Mutations in a minibinder modelled against UPF0301 protein RS24_01332

Target, UPF0301 protein RS24_01332 from Alphaproteobacteria: MSLMNENLSGQMLLAMPGIGDPRFDRSVVYIFEHGPEGAMGFVVNQPAEDVTLNDILESLDLPISDNGDRMKAYLGGPVETGRGFVLHTSDYTASTTSLGNNHRIALTATLEIMEVLGKHGAPDRSLLFLGYAGWDAGQLDAELHENAWLACEADLDLIFSIDPEKKYPAAMARIGIDLGKLSADQGQA

Starting minibinder, 85 residues: SEDDLEMSAEQLIENLEVFRDEATDDEDDKEAISDLIEYIENNSEGEVTLGQFREILKNLDIKDKKHLYFFLKSKFRQVAAELNQ

Co-folded model of the target and the binder:
Amino acid sequence: MSLMNENLSGQMLLAMPGIGDPRFDRSVVYIFEHGPEGAMGFVVNQPAEDVTLNDILESLDLPISDNGDRMKAYLGGPVETGRGFVLHTSDYTASTTSLGNNHRIALTATLEIMEVLGKHGAPDRSLLFLGYAGWDAGQLDAELHENAWLACEADLDLIFSIDPEKKYPAAMARIGIDLGKLSADQGQA
Amino acid sequence: SEDDLEMSAEQLIENLEVFRDEATDDEDDKEAISDLIEYIENNSEGEVTLGQFREILKNLDIKDKKHLYFFLKSKFRQVAAELNQ
């Protein structure tokens, strides 16, 4: 998808090679909100090494979950890195939940949602993040105009289900970029 | 423009109370939000627009400001959707 519009709420951004910031190299970012005031998003393909739901629950003085050791946290971005944020399907809704623009994806960062993850009552799909990516007014728009990012339509599998290491090539393939072909061409130059 | 979305000052205060009480653990942010609620109580009558709310937030020292703003923006949209049913 060619990036020609200002509002990227609910879309994915794919870091272009040479983006310059190594924190975002080969990243896939879900943009939760984007507007004239700035943007908020989550890097969906960078699992935190050795950090699970139970590690976060313990840090919050909450009871651990039987399945919580199998649910990895992701490094969502550099803002509020000491806090957990849950991006999830909108089948879970609380008074503290922020619904996304498309009403399928929501954001909740309460103690209550942390306690239900990995149990009955959890949203159908979710990712647990430490921190988020933030852009000031005009910043993301400028980065898009400088070709730092490619936009891609989001879907639930790309956000929640595909293994993190496969998300970038899968998203690139969806916009017509074959990384295997591109890599072979570049390797011979 | 979404800046023209409205909610009553009472609704805005209720949503700020929800965020303060349930969506943040940071005590400095809780105090800043309590001060914001008091400001709205004392300086706003009737409807508040999203644009007005954004301007009020602009100079406040809230660490989780983007999360707070987008939480409230979501609520402004919900109010607008209910009115257009």

The target site had a hydrophobic center (M40, F85, Y132) bordered by acidic residues (E33, E37, E80, D136), R83 and a loop spanning S95 to L99. Binder helix 4 lay across it, while helix 1 met the loop. All structures and outcomes were computed, and none was checked by experiment.

The first mutant, E47Y, altered a strand 2 residue with no stable target contact. It came out level with the starting design in the prediction and was not kept. The tyrosine was equally remote from the target.

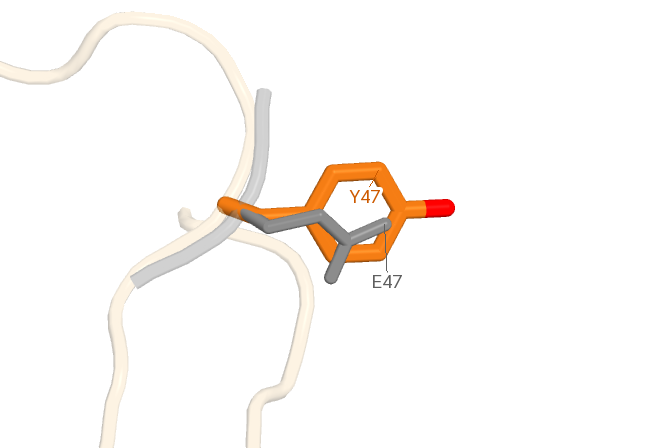
E47Y, with the old side chain gray and the new one orange; target residues, blue in close-ups, are too distant to appear. Each close-up shows one of several predicted models, with close polar atoms joined by dashes; the text goes by what most predictions agree on, which may be fewer bonds.

V18A shortened a helix 1 valine that rested against target S95 and T96. The mutation was computed to be neutral and was not retained. Alanine only grazed those residues, suggesting that full packing here was dispensable.

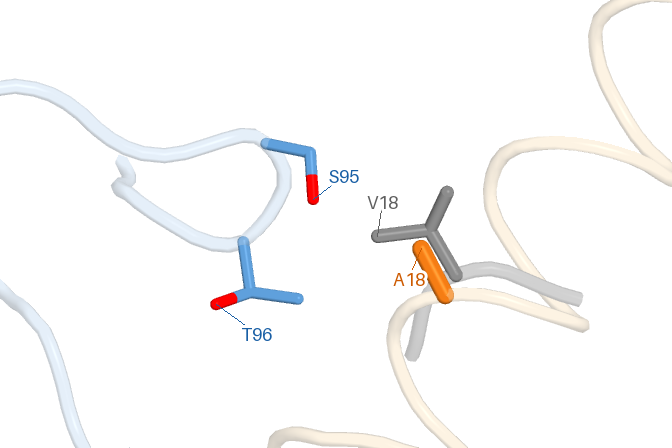
V18A beside target S95 and T96.

Q52E in helix 3 and A81E in helix 4 together replaced residues lacking stable target contacts. The pair was computed to be favorable and was carried forward. E52 remained unengaged, whereas E81 hydrogen-bonded to target H103. That bond plausibly helped, although the two mutations were not separated.

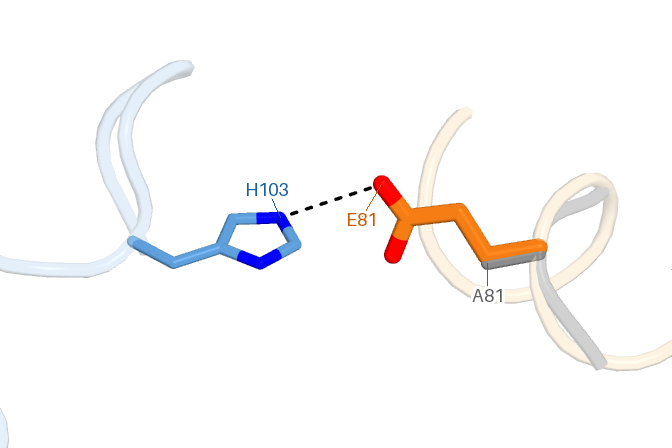
A81E beside target H103.

H67Q replaced the helix 4 histidine lying against target M40 and F85. This mutant was expected to be a much weaker binder than the best design so far. Glutamine kept F85 and hydrogen-bonded to target R83 but lost M40; a flexible amide probably covered the hydrophobic center less well than a ring.

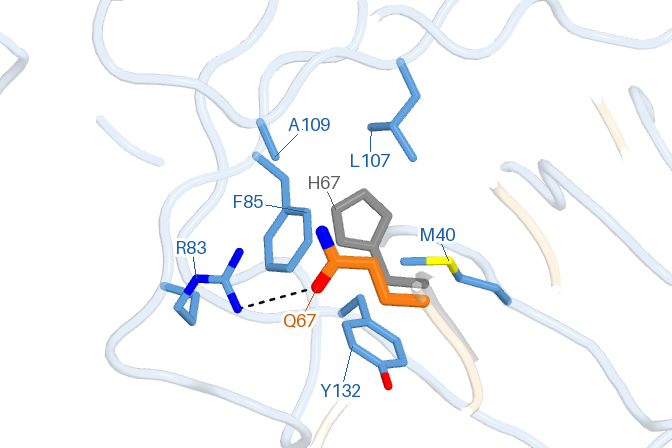
H67Q among target M40, R83, F85 and Y132.

D29E lengthened a helix 2 aspartate that had no lasting target partner. It came out ahead in the prediction and was kept. Glutamate formed a salt bridge with target R83, while binder D25 lost its own. The extra methylene presumably brought the charge within reach.

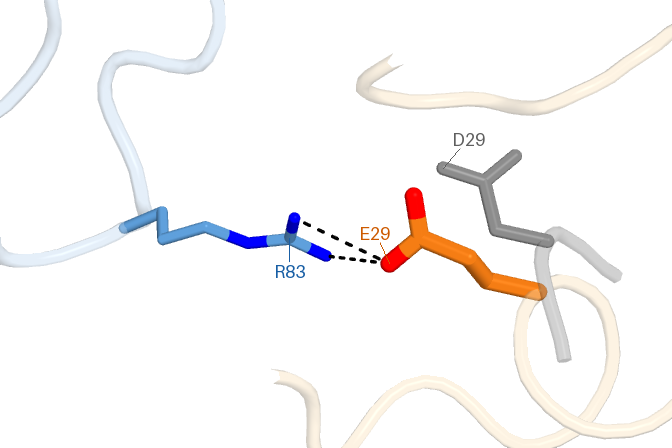
D29E beside target R83.

E81K reversed the charge of the binder residue bonded to target H103. The change was computed to be strongly unfavorable. The binder could no longer be placed reliably, so the loss of a hydrogen-bond acceptor was only a possible explanation.

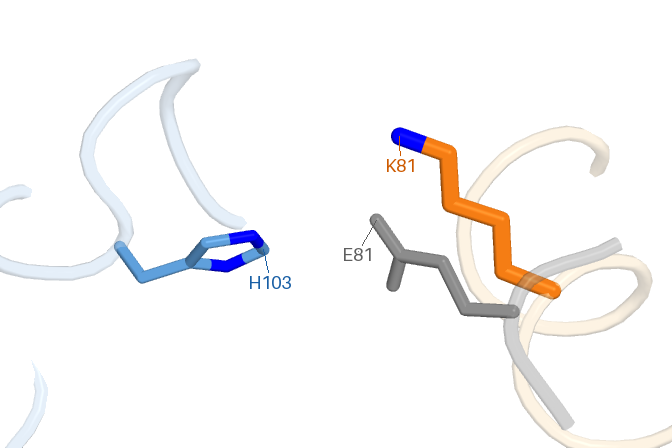
E81K beside target H103.

R77P replaced a helix 4 arginine that paired with target E33 and hydrogen-bonded to the L99 backbone. The mutant fell far behind in the prediction. Proline made neither contact and, lacking a backbone NH, may also have strained the helix.

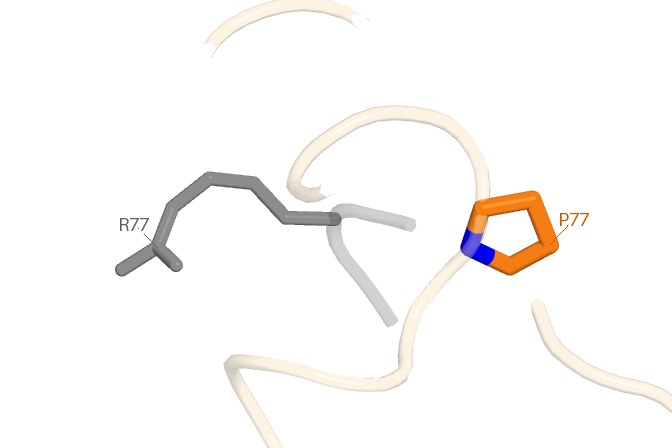
R77P, with the old binder overlaid on the new pose.

T24E and Y69V changed a loop threonine that skimmed target R83 and a helix 4 tyrosine that leaned on and hydrogen-bonded to target E37. Much weaker binding was expected. E24 only brushed target L111, V69 lost contact, and the binder shifted. Losing the tyrosine's grip was a plausible cause, but neither mutation was tested alone.

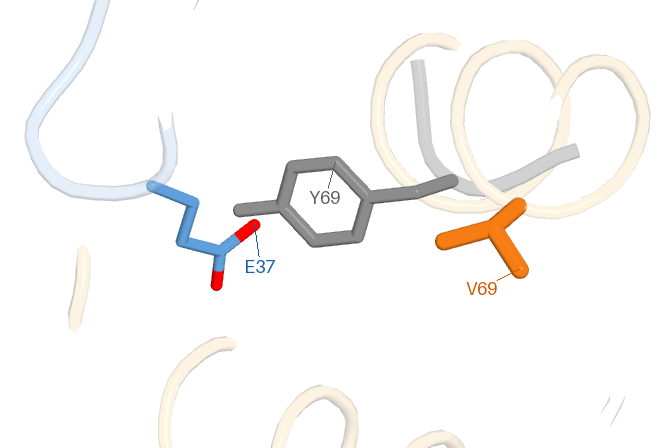
Y69V beside target E37.

E29I put a hydrophobic side chain in place of the binder glutamate paired with target R83. It came out far behind in the prediction. No dependable binding arrangement emerged, perhaps because isoleucine could not complement the arginine's charge.

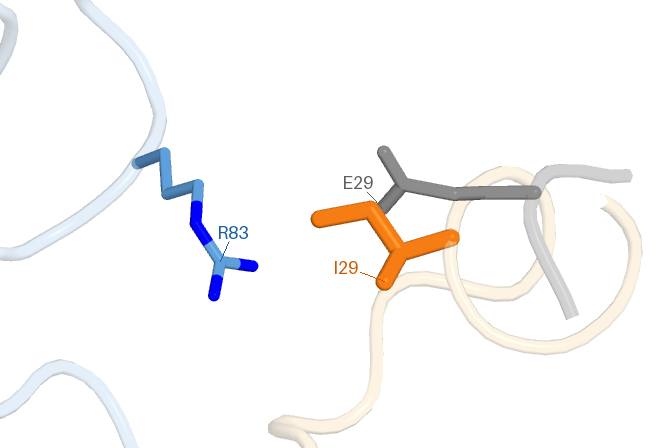
E29I beside target R83.

K63H and F71L together altered a loop lysine salt-bridged to target E80 and a helix 4 phenylalanine resting on target T96. The combination was computed to be highly unfavorable. H63 lost contact, and L71 touched target L107 instead of T96. Either change could have been responsible.

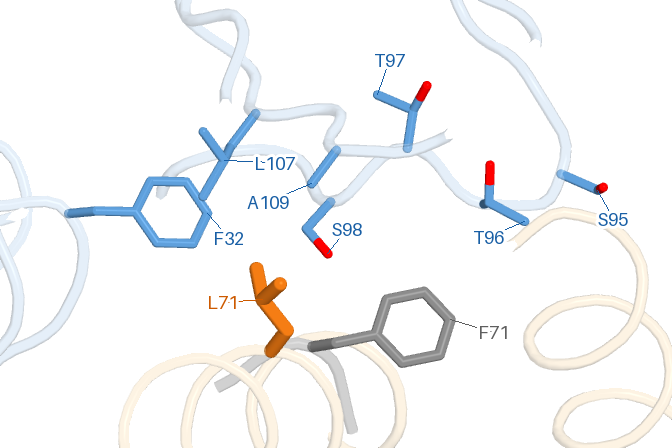
F71L near target S95 to S98, L107 and A109.

R77V substituted valine for the binder arginine that held target E33 and the L99 backbone. This mutant was expected to be a far weaker binder. Valine found no partner, and helix 1 contacts with the target loop rearranged. With both valine and proline losing, the arginine's long, charged side chain appeared to matter.

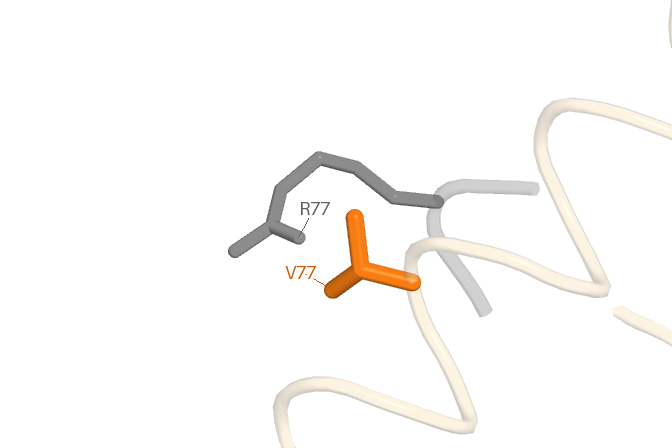
R77V, with the old binder overlaid on the new pose.

F71A removed the helix 4 ring that lay on target T96. The prediction put it far behind the best design so far. Alanine scarcely reached target S98, and binder V18 and E22 lost their hold on T96. The ring's bulk probably helped seat both helices against the loop.

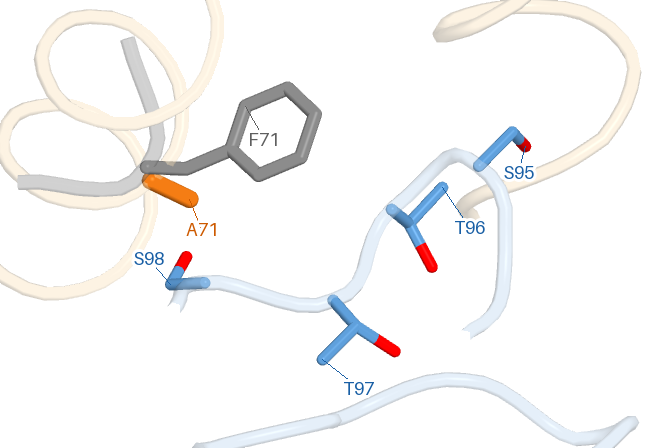
F71A near target S95, T96, T97 and S98.

H67F exchanged the binder histidine on target M40 and F85 for phenylalanine. The computed outcome was essentially unchanged, and histidine stayed. Phenylalanine preserved both contacts and added target R83 and A109. A ring seemed sufficient, with the extra contacts bringing no evident benefit.

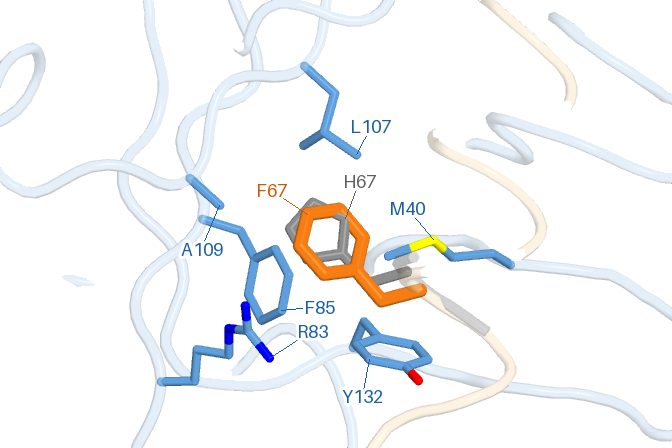
H67F among target M40, R83, F85 and A109.

E81T shortened the helix 4 side chain that hydrogen-bonded to target H103. It was computed to be markedly unfavorable. Threonine made no lasting contact, and distant helix 1 packing was lost too. Together with E81K, this suggested a need for glutamate's combination of reach and charge.

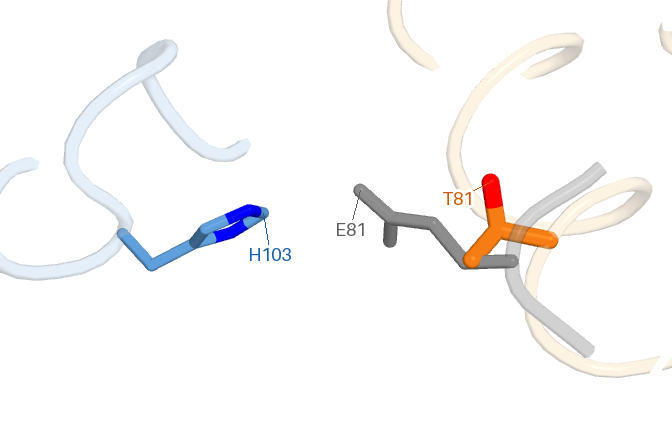
E81T beside target H103.

V18S placed a small polar residue where the binder's valine met target S95 and T96. The expected result was a much weaker binder. Serine engaged neither residue, and binder E22 also left T96. Because alanine had been tolerated, polarity or poorer helix formation was a likelier cause than size.

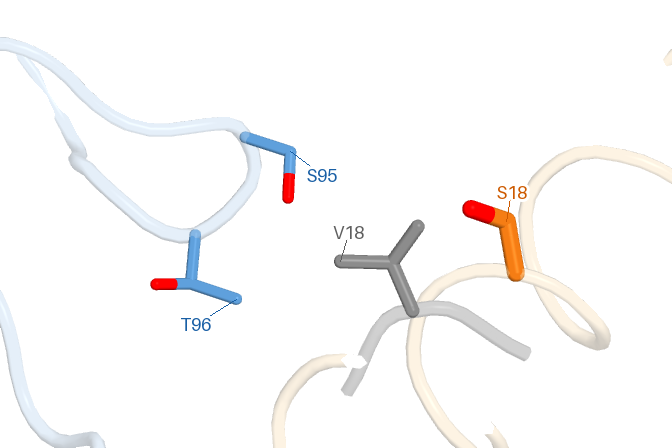
V18S beside target S95 and T96.

K63H, now alone, replaced the binder lysine paired with target E80. It finished far behind in the prediction. The shorter, mostly neutral histidine lost the salt bridge, while binder R54 and K58 engaged target E37, suggesting a rearranged interface. This mutation could thus account for the earlier double mutant's loss, leaving the effect of F71L unknown.

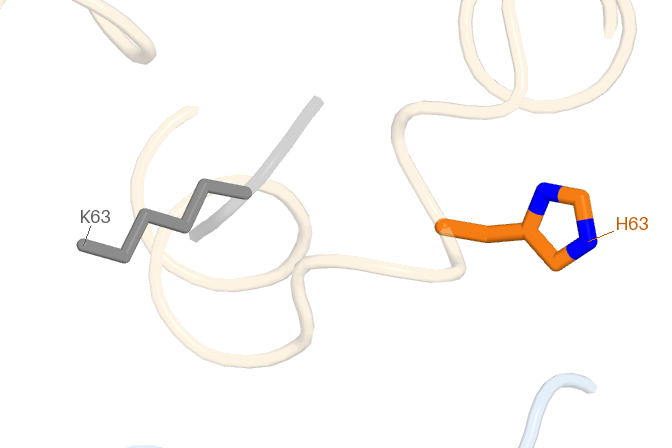
K63H, with the old binder overlaid on the new pose.

A23I enlarged a helix 1 alanine in marginal contact with target A109 and T110. It was computed to be favorable and was adopted. Isoleucine lay against target T96, and its backbone hydrogen-bonded to R83. Alanine had made both contacts in the starting design, so the larger side chain may have steadied that arrangement.

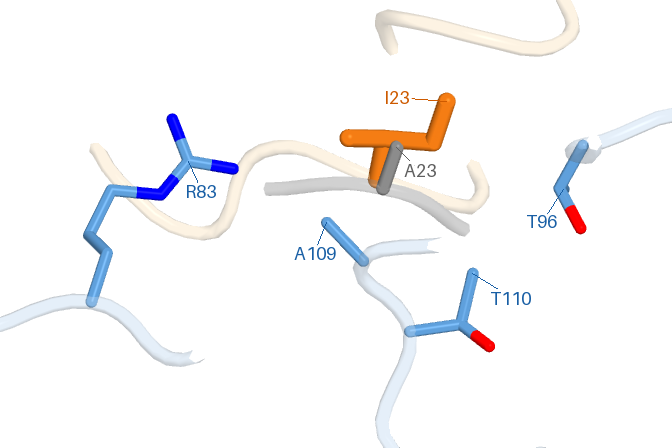
A23I among target R83, T96, A109 and T110.

H67Y replaced the binder histidine, which now touched target M40, F85 and Y132. The mutant roughly tied with the best design so far in the prediction and was not kept. Tyrosine retained those contacts and added target L107 and A109, again suggesting that a ring mattered more than its size.

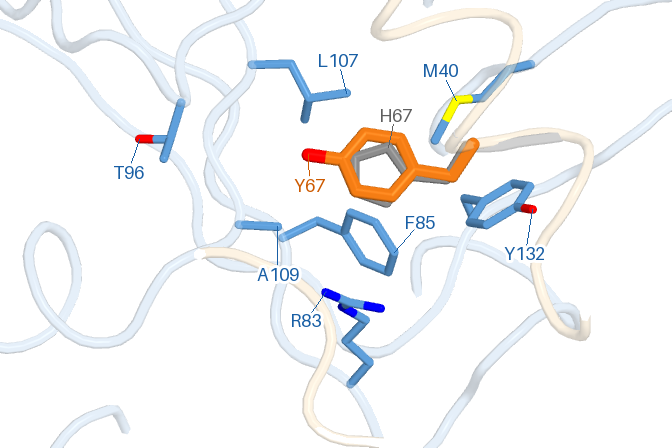
H67Y among target M40, F85, L107, A109 and Y132.

The best design overall carried A23I, D29E, Q52E and A81E, and was expected to be a far stronger binder than the starting design, with a confidently predicted interface.

Final sequence: SEDDLEMSAEQLIENLEVFRDEITDDEDEKEAISDLIEYIENNSEGEVTLGEFREILKNLDIKDKKHLYFFLKSKFRQVAEELNQ

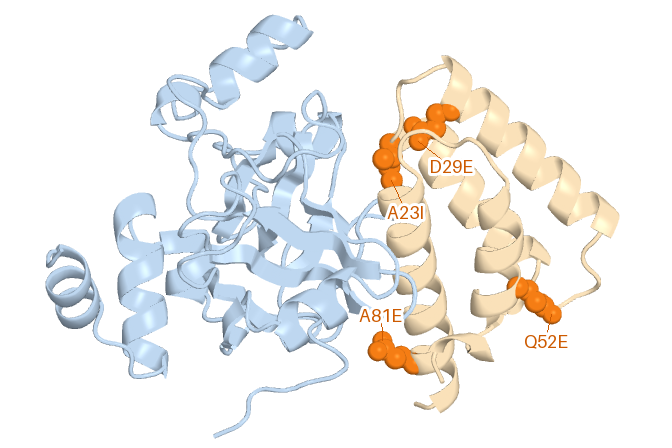
The final complex, with the target pale blue, the binder pale orange and the mutated side chains as orange spheres.

The predictions favored an interface carried by binder helix 4: a ring at 67 (histidine, phenylalanine or tyrosine) over target M40 and F85, phenylalanine at 71 against T96, arginine at 77 for E33, and glutamate at 81 for H103. Binder Y69 bonded to target E37 but was never varied alone. Binder D64, K66, F70 and K73 also engaged the site but went untested.

Outside that helix, the predictions favored lysine at binder position 63 near target E80, and a small nonpolar residue at 18 and isoleucine at 23 near T96. Glutamate was preferred at 29, although its salt bridge to target R83 did not persist in the final model. They disfavored removing the rings at 67 or 71, placing serine at 18, and neutralizing or reversing the tested charges around the hydrophobic center.